Client: The target is an anti-sigma factor antagonist with this sequence: MERQRVIQSPVTQSTGVFAVSLEGEIDIAERARVLDAFAQATTWPVIIVDFERTRYVDSTVLECLVALGRAAQKRGADLVVVGLRPEIRRIFEICDLQRHFEIRATSSDVIGTLGTRETDVYRMSLVAEPSLEIGNIEAYRTEVSW

My starting design is a 78-residue minibinder: MTEEEKEELEYLEDLLEEVEDLVKSLREMLKELEAEVKKDPNSKELREDLEIVRGVFEHFKRLREDLKQKIAELRAKQ

A model of the two together, with the target as the first chain:
């Protein structure tokens, strides 16, 4: 008589999550860093791109996000966009980007829904270089990117 | 053509397909915004929205053409 173990751990399906936070004004100057972070994320079953601390994005960041979504789809991974503050959310809405991305409120909501253990969440922050003052190359490029 | 180049070609073709869909979607949004601005030409908010969508549309159109060029270059190596 073979006895099977029927006790199931509450963590039998802890899904790995890569959560990358984009902080500050993210534009073409950060492109290489964004691409590097996103390349690391593509091997994970769930990818969260968190805009909670993002003050600005341009079309370069949107391009990187589209490419990440396609790479994730090819592997059967899930990409979730979270933390859209009013100004960034407006860009997503007027460009109809919600058709191309799963959007949720916060990374905590997504992780909580998945039941992912904290040890299975990898967190990375990409902090824009401090160039918040008007009158530099960053400010000029921000006005032209659109 | 090497195996790496074949894989890159497949990736670029898949990405181009996604970019083509986005360009179509952005074109429709742009048409809608242009019509709304025409109905309410004094709305600063609509004009700002139009400029944002136009900029994103132009960016992805350029990406579309760049991808087509890269794909053509890889295919010419066959």
């Amino acid at each position: 008589m073979e006895r099977q173990r029927v006790i199931q751990s509450p963590v039998t399906q802890s899904t790995g999550v890569f959560a990358v936070s984009l902080e500050g004004e993210i534009d073409i100057a950060e492109r290489a860093r964004v691409l590097d972070a996103f390349a690391q994320a593509t091997t994970w079953p769930v990818i969260i791109v968190d805009f909670e601390r993002t003050r600005y994005v341009d079309s370069t960041v949107l391009e990187c996000l589209v490419a990440l979504g396609r790479a994730a789809q090819k592997r059967g991974a899930d990409l979730v966009v979270v933390g859209l503050r009013p100004e960034i959310r407006r860009i997503f809405e007027i460009c109809d980007l919600q058709r191309h991305f799963e959007i949720r409120a916060t990374s905590s909501d997504v992780i909580g829904t998945l039941g992912t253990r904290e040890t299975d969440v990898y967190r990375m922050s990409l902090v824009a270089e401090p160039s918040l003052e008007i009158g530099n190359i960053e400010a000029y490029r921000t006005e032209v990117s659109w | 053509m090497t195996e790496e180049e074949k894989e890159e070609l497949e990736y670029l073709e898949d990405l181009l397909e996604e970019v083509e869909d986005l360009v179509k979607s952005l074109r429709e949004m742009l048409k809608e915004l242009e019509a709304e601005v025409k109905k309410d030409p004094n709305s600063k908010e609509l004009r700002e929205d139009l400029e944002i969508v136009r900029g994103v549309f132009e960016h992805f159109k350029r990406l579309r053409e760049d991808l087509k060029q890269k794909i053509a270059e890889l295919r010419a190596k066959q």

Where does it sit?

Consultant: Two binder helices cover a mostly helical site, running from target Ser59 to Lys74 and from Arg90 to His100. Nonpolar residues such as Leu62, Val66, Ile94 and Cys95 lie among charged ones such as Glu63, Arg70 and Arg90. All structures and binding changes here are computed, with nothing measured in the lab.

Client: Binder Met29, in the first helix, packs on target Ile94 and Asp96. What does Met29 to Ile do?

Consultant: Computed binding goes up. Ile29 rests on target Cys95 instead, where a compact, branched side chain probably fits better than flexible methionine. This becomes the parent sequence, the best design so far, against which new variants are judged.

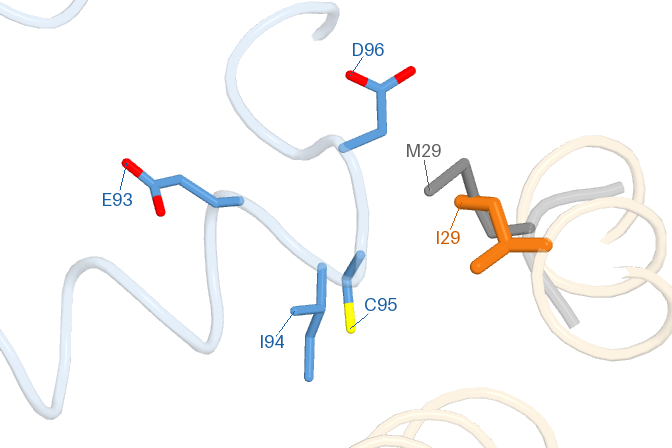
Met29 to Ile near target Ile94, Cys95 and Asp96, with the old side chain gray, the new one orange and target residues blue. Here and below, any dashes link polar atoms that lie close in one sampled model; the description keeps to bonds found in a majority of the models.

Client: What about Asp49 to Tyr with Phe60 to Val, in the second helix?

Consultant: Asp49 forms a salt bridge with target Arg90 and touches Ile94, while Phe60 lies against target Leu62, Glu63 and Val66. The variant is a far poorer predicted binder, with no reliable placement on the target. Losing the charge, the ring or both could explain it.

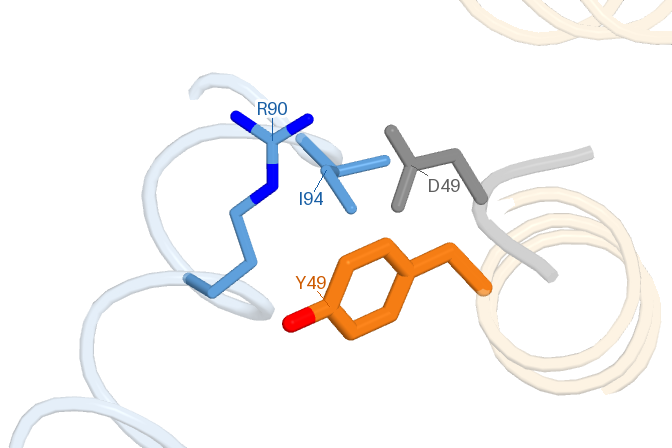
Asp49 to Tyr beside target Arg90 and Ile94.

Client: Binder Asp14 hydrogen bonds through its backbone to target Arg70. How does Asp14 to Asn fare?

Consultant: It comes out level in the prediction, so Asp14 stays. Asn14 also hydrogen bonds to Arg70, suggesting the charge is dispensable in this parent.

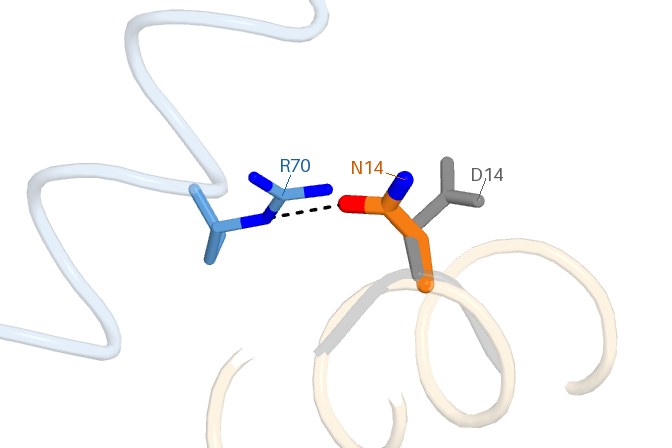
Asp14 to Asn beside target Arg70.

Client: And Tyr11 to Lys with Leu63 to Ala?

Consultant: Binder Tyr11 hydrogen bonds to the backbone of target Ala67 and packs on Arg70 and Ala71; binder Leu63 touches target Glu63. The modelled interaction gets much weaker. Lys11 finds no lasting partner, and Ala63 only grazes target Glu63 and Trp146. Either loss of packing could be responsible.

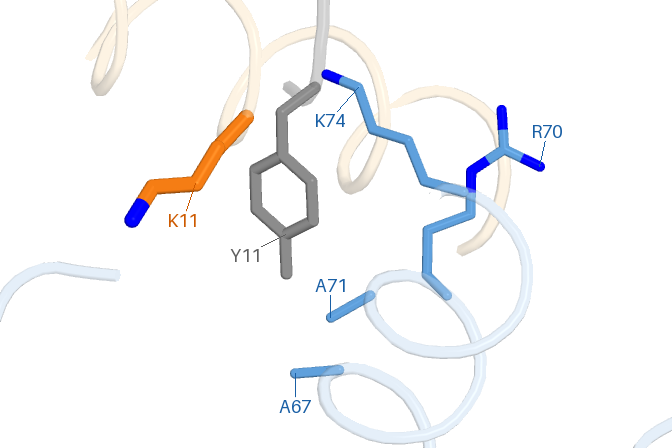
Tyr11 to Lys near target Ala67, Arg70, Ala71 and Lys74.

Client: What happens with Leu15 to Phe and Glu18 to Val?

Consultant: Binder Leu15 touches target Ala67 and Arg70, while Glu18 pairs with Arg70 and hydrogen bonds to His100. The pair is predicted to stabilize the complex and joins the parent sequence. Phe15 covers target Val66 and Ala67, Val18 leans on Arg70, and binder Asp14 takes up a salt bridge with that arginine. Extra nonpolar packing may be the benefit, though neither replacement can take the credit alone.

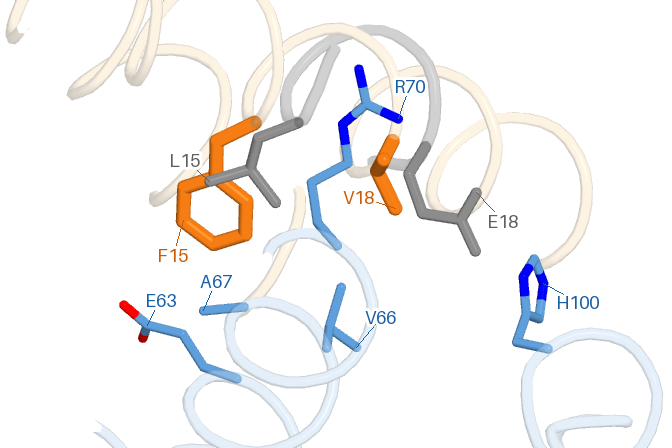
Leu15 to Phe and Glu18 to Val near target Val66, Ala67, Arg70 and His100.

Client: How about Asp49 to Gln with Phe60 to Leu?

Consultant: Asp49 still pairs with target Arg90, and Phe60 covers Leu62, Glu63 and Val66. Computed binding goes down sharply, and the binder's position becomes uncertain. Glutamine cannot form the salt bridge and leucine offers less surface than the ring, so either may matter.

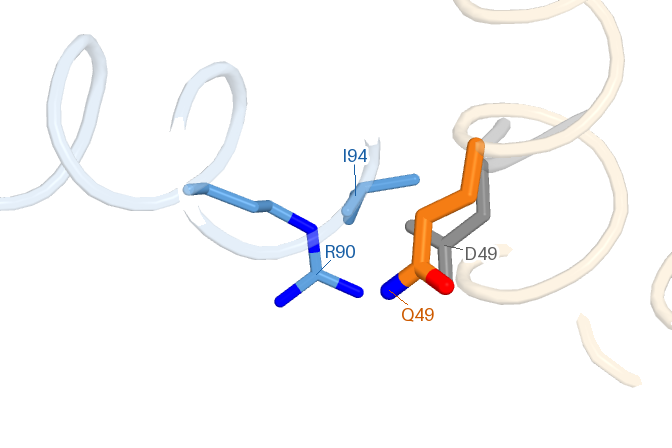
Asp49 to Gln near target Arg90 and Ile94, with the variant overlaid on the parent's pose.

Client: Binder Asp21 brushes target Arg99 and His100, and Ile29 sits on Cys95. What if both become Trp?

Consultant: That variant comes out far behind in the prediction. No trustworthy arrangement emerges, so crowding by one or both large rings is only a guess.

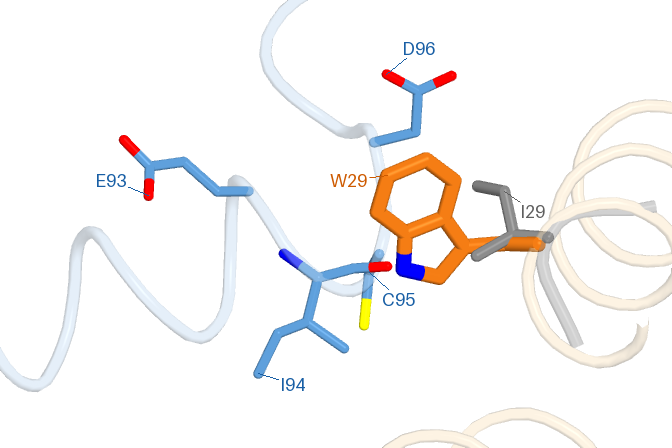
Ile29 to Trp near target Ile94, Cys95 and Asp96.

Client: And Ser25 to Ala, where the binder's serine just reaches target Arg99?

Consultant: Computed binding is essentially unchanged, and Ser25 stays. Ala25 makes no consistent contact, so the hydroxyl probably contributes little.

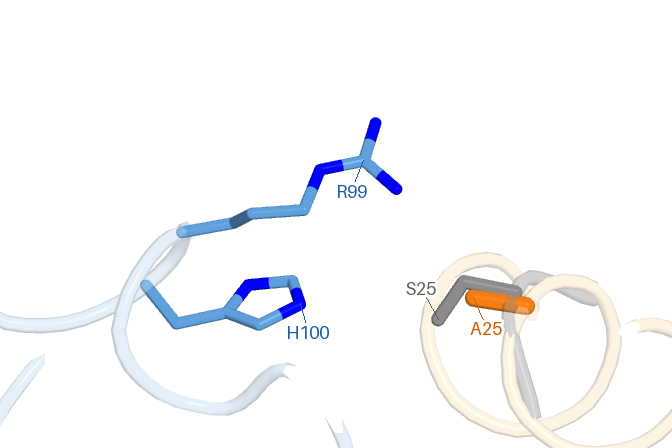
Ser25 to Ala near target Arg99 and His100.

Client: What about Leu26 to Tyr with Phe60 to Gln?

Consultant: Binder Leu26 rests on target Cys95, and Phe60 on Leu62, Glu63 and Val66. The change is predicted to destabilize the complex greatly, leaving no dependable pose. Tyrosine may be too bulky, glutamine too polar, or both.

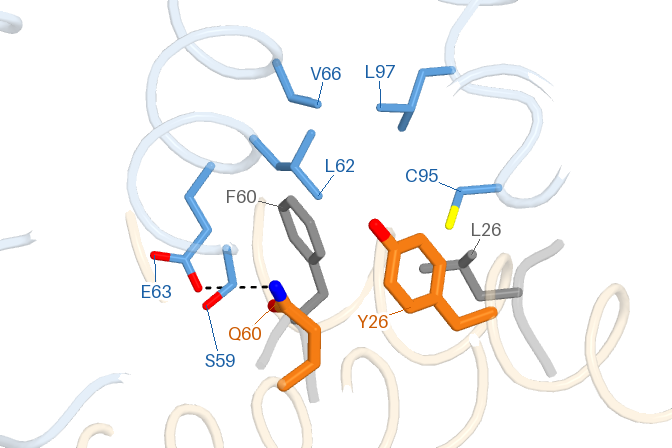
Leu26 to Tyr and Phe60 to Gln near target Leu62, Glu63, Val66, Cys95 and Leu97.

Client: Binder Leu22 packs against target His100. What does Leu22 to Ile do?

Consultant: The modelled interaction gets stronger, and Ile22 enters the parent sequence. It keeps His100 and also reaches target Val66 and Leu97. Elsewhere, binder Tyr11 settles against target Ala67, Arg70 and Ala71, while Phe60 leaves Glu63. Branching nearer the backbone probably suits this nonpolar hollow.

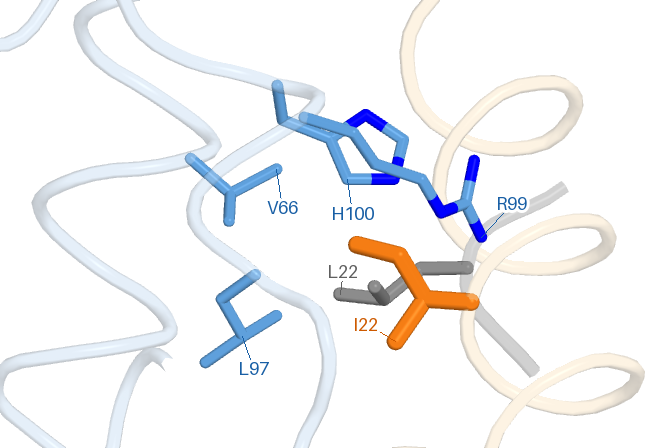
Leu22 to Ile among target Val66, Leu97, Arg99 and His100.

Client: And Leu26 to Phe, at the binder's contact with target Cys95?

Consultant: It is a much poorer predicted binder. Phe26 touches both Cys95 and Leu97, but binder Tyr11 loses its hold on target Ala67 and Ala71, and Asp21 loses a salt bridge to target Arg99. The ring may nudge the first helix out of place.

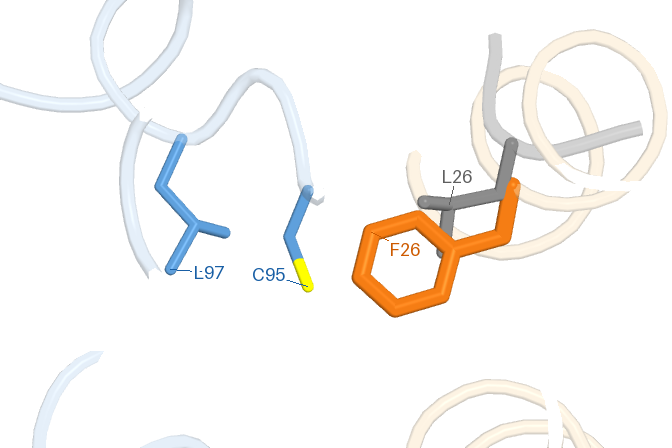
Leu26 to Phe beside target Cys95 and Leu97.

Client: What about Tyr11 to Lys by itself?

Consultant: Tyr11 now hydrogen bonds to the backbone of target Ala67 and lies along Arg70, Ala71 and Lys74. The variant comes out about even in the prediction, so Tyr11 stays. Lys11 has no stable contact, but new salt bridges, from binder Asp14 to target Lys74 and binder Glu17 to target Arg70, may compensate. This casts suspicion on Leu63 to Ala in the earlier pair, although the parent has since changed.

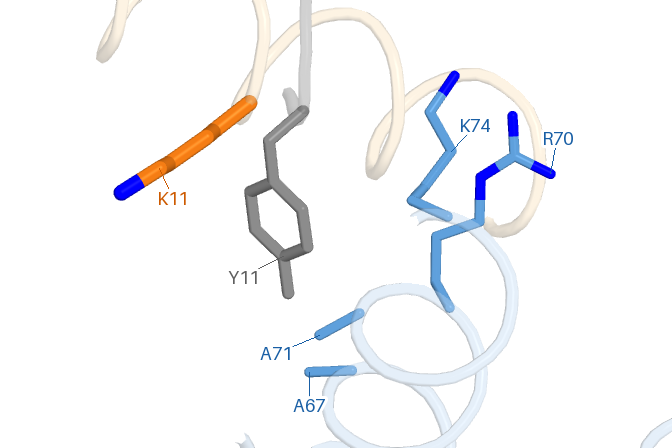
Tyr11 to Lys alongside target Ala67, Arg70, Ala71 and Lys74.

Client: How does Phe60 to Leu fare with Leu63 to His?

Consultant: Binder Phe60 packs on target Leu62 and Val66, and Leu63 on target Glu63. Computed binding goes down steeply, with no convincing placement. Shrinking one side chain and making its neighbor polar plausibly erodes their shared packing.

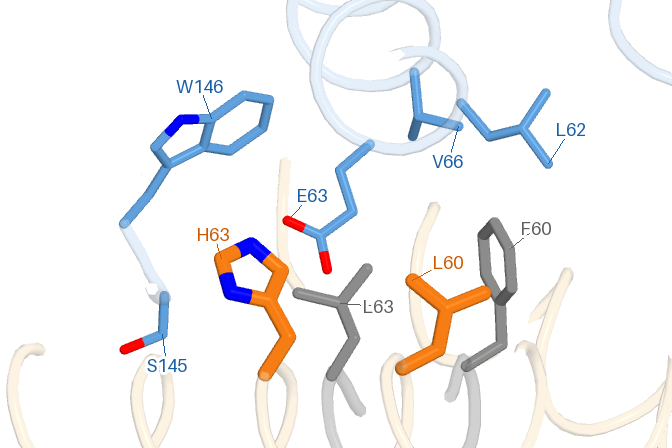
Phe60 to Leu and Leu63 to His near target Leu62, Glu63, Val66 and Trp146.

Client: And Ile22 to Val with Phe60 to Ser?

Consultant: Binder Ile22 touches target Val66, Leu97 and His100, while Phe60 shares Val66 and covers Leu62. The modelled interaction gets far weaker. The binder shifts: Val22 meets target Glu63 and Val66, Ser60 hydrogen bonds to Glu63, and Tyr11 moves to target Leu35. The smaller side chains probably cannot hold the original position.

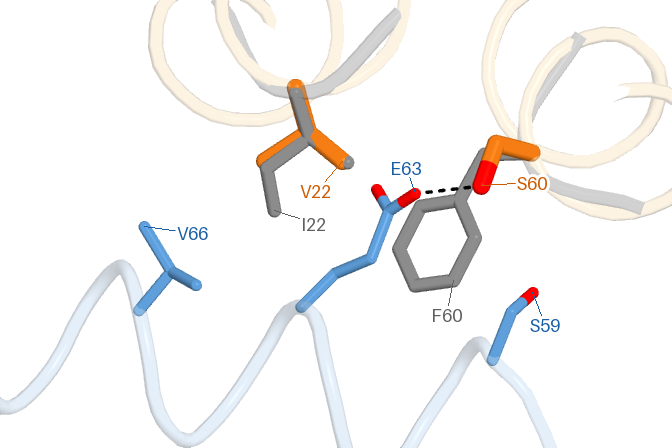
Ile22 to Val and Phe60 to Ser near target Ser59, Glu63 and Val66, with the parent overlaid on the variant's pose.

Client: What about Asp14 to Thr with Val18 to Gln?

Consultant: Both binder residues meet target Arg70, Asp14 by a salt bridge and Val18 by packing. The variant falls well behind in the prediction. Thr14 merely rests on Arg70, and Gln18 hydrogen bonds to Arg70 and His100. Binder Phe15 leaves target Val66 and Tyr11 leaves Ala67 and Ala71, so the new bonds apparently cannot repay the lost packing and charge pairing.

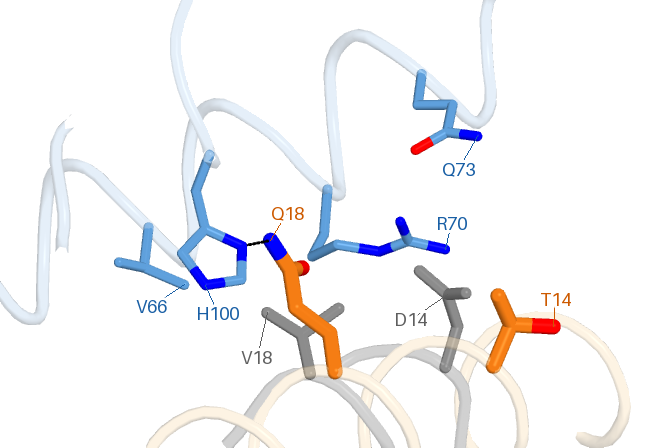
Asp14 to Thr and Val18 to Gln near target Val66, Arg70 and His100.

Client: Binder Ile29 sits on target Cys95. What does Ile29 to Asn do?

Consultant: Computed binding goes down. Asn29 trades that packing for a hydrogen bond to the backbone of target Ile94. This spot seems to prefer a compact nonpolar group.

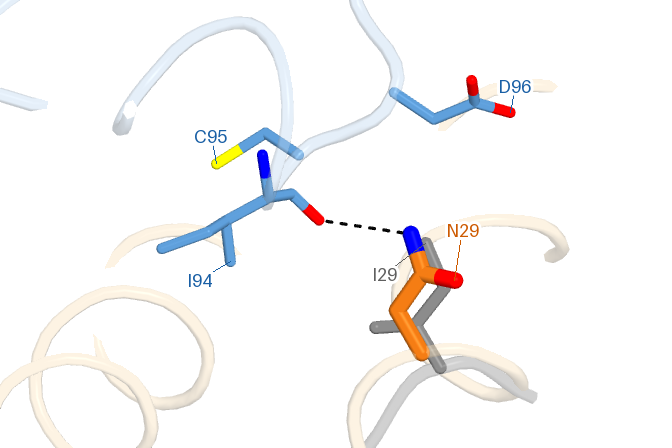
Ile29 to Asn near target Ile94, Cys95 and Asp96.

Client: And His59 to Asn with Phe60 to Met?

Consultant: Binder His59 hydrogen bonds to target Ser59 and Glu63 and touches Thr60, while Phe60 covers Leu62 and Val66. The pair is predicted to destabilize the complex. Asn59 still bonds to Ser59, at its backbone, and to Glu63, but Met60 touches only Glu63, and binder Val56 leaves target Leu62. Uncovering that nonpolar patch is a plausible cause, though Asn59 may contribute.

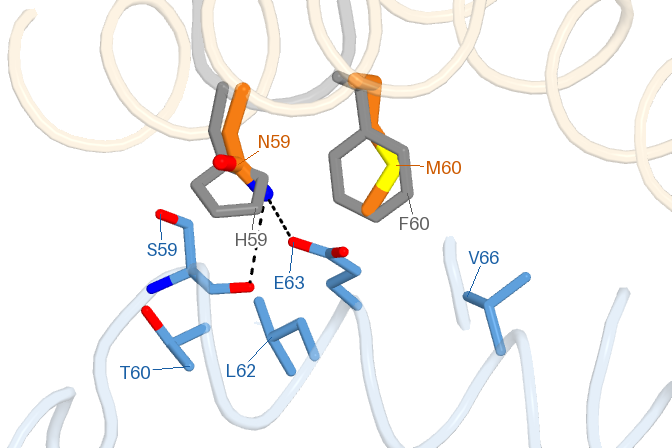
His59 to Asn and Phe60 to Met near target Ser59, Thr60, Leu62, Glu63 and Val66.

Client: Which design is best overall?

Consultant: The one carrying Leu15 to Phe, Glu18 to Val, Leu22 to Ile and Met29 to Ile. It is a far better predicted binder than the start, with a confidently modelled interface: MTEEEKEELEYLEDFLEVVEDIVKSLREILKELEAEVKKDPNSKELREDLEIVRGVFEHFKRLREDLKQKIAELRAKQ

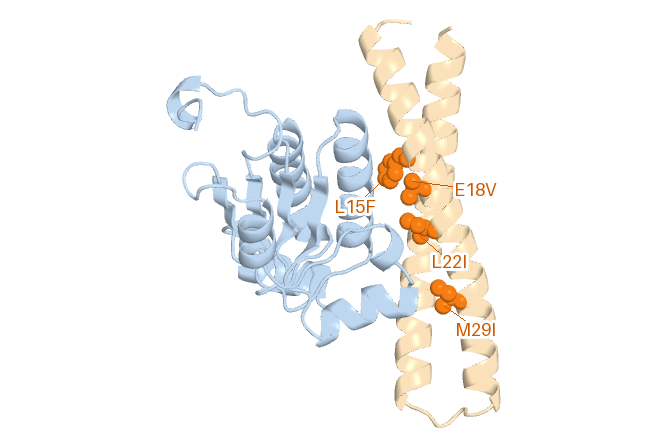
The final complex, with the target pale blue, the binder pale orange and the changed side chains as orange spheres.

Client: So what does this target want?

Consultant: The predictions favor closely fitted nonpolar side chains along the binder's first helix: Phe15 with Val18 over target Val66, Ala67 and Arg70, Ile22 between Val66, Leu97 and His100, and Leu26 and Ile29 on Cys95. In the second helix, binder Ile52, Val53 and Val56 cover target Ile91, Ile94, Cys95 and Leu62, though none is varied here. Binder Phe60 and Leu63 look worth keeping, since every variant replacing either loses predicted binding, albeit always alongside another replacement.

Around this packing, the model pairs binder Glu10, Asp14, Asp21 and Asp49 with target Lys74, Arg70, Arg99 and Arg90, respectively, and binder His59 hydrogen bonds to target Ser59 and Glu63. Binder positions 11 and 25 appear more tolerant. The predictions argue against an aromatic ring at 26, a smaller or polar side chain at 60, and giving up snug packing for a hydrogen bond, as at 29.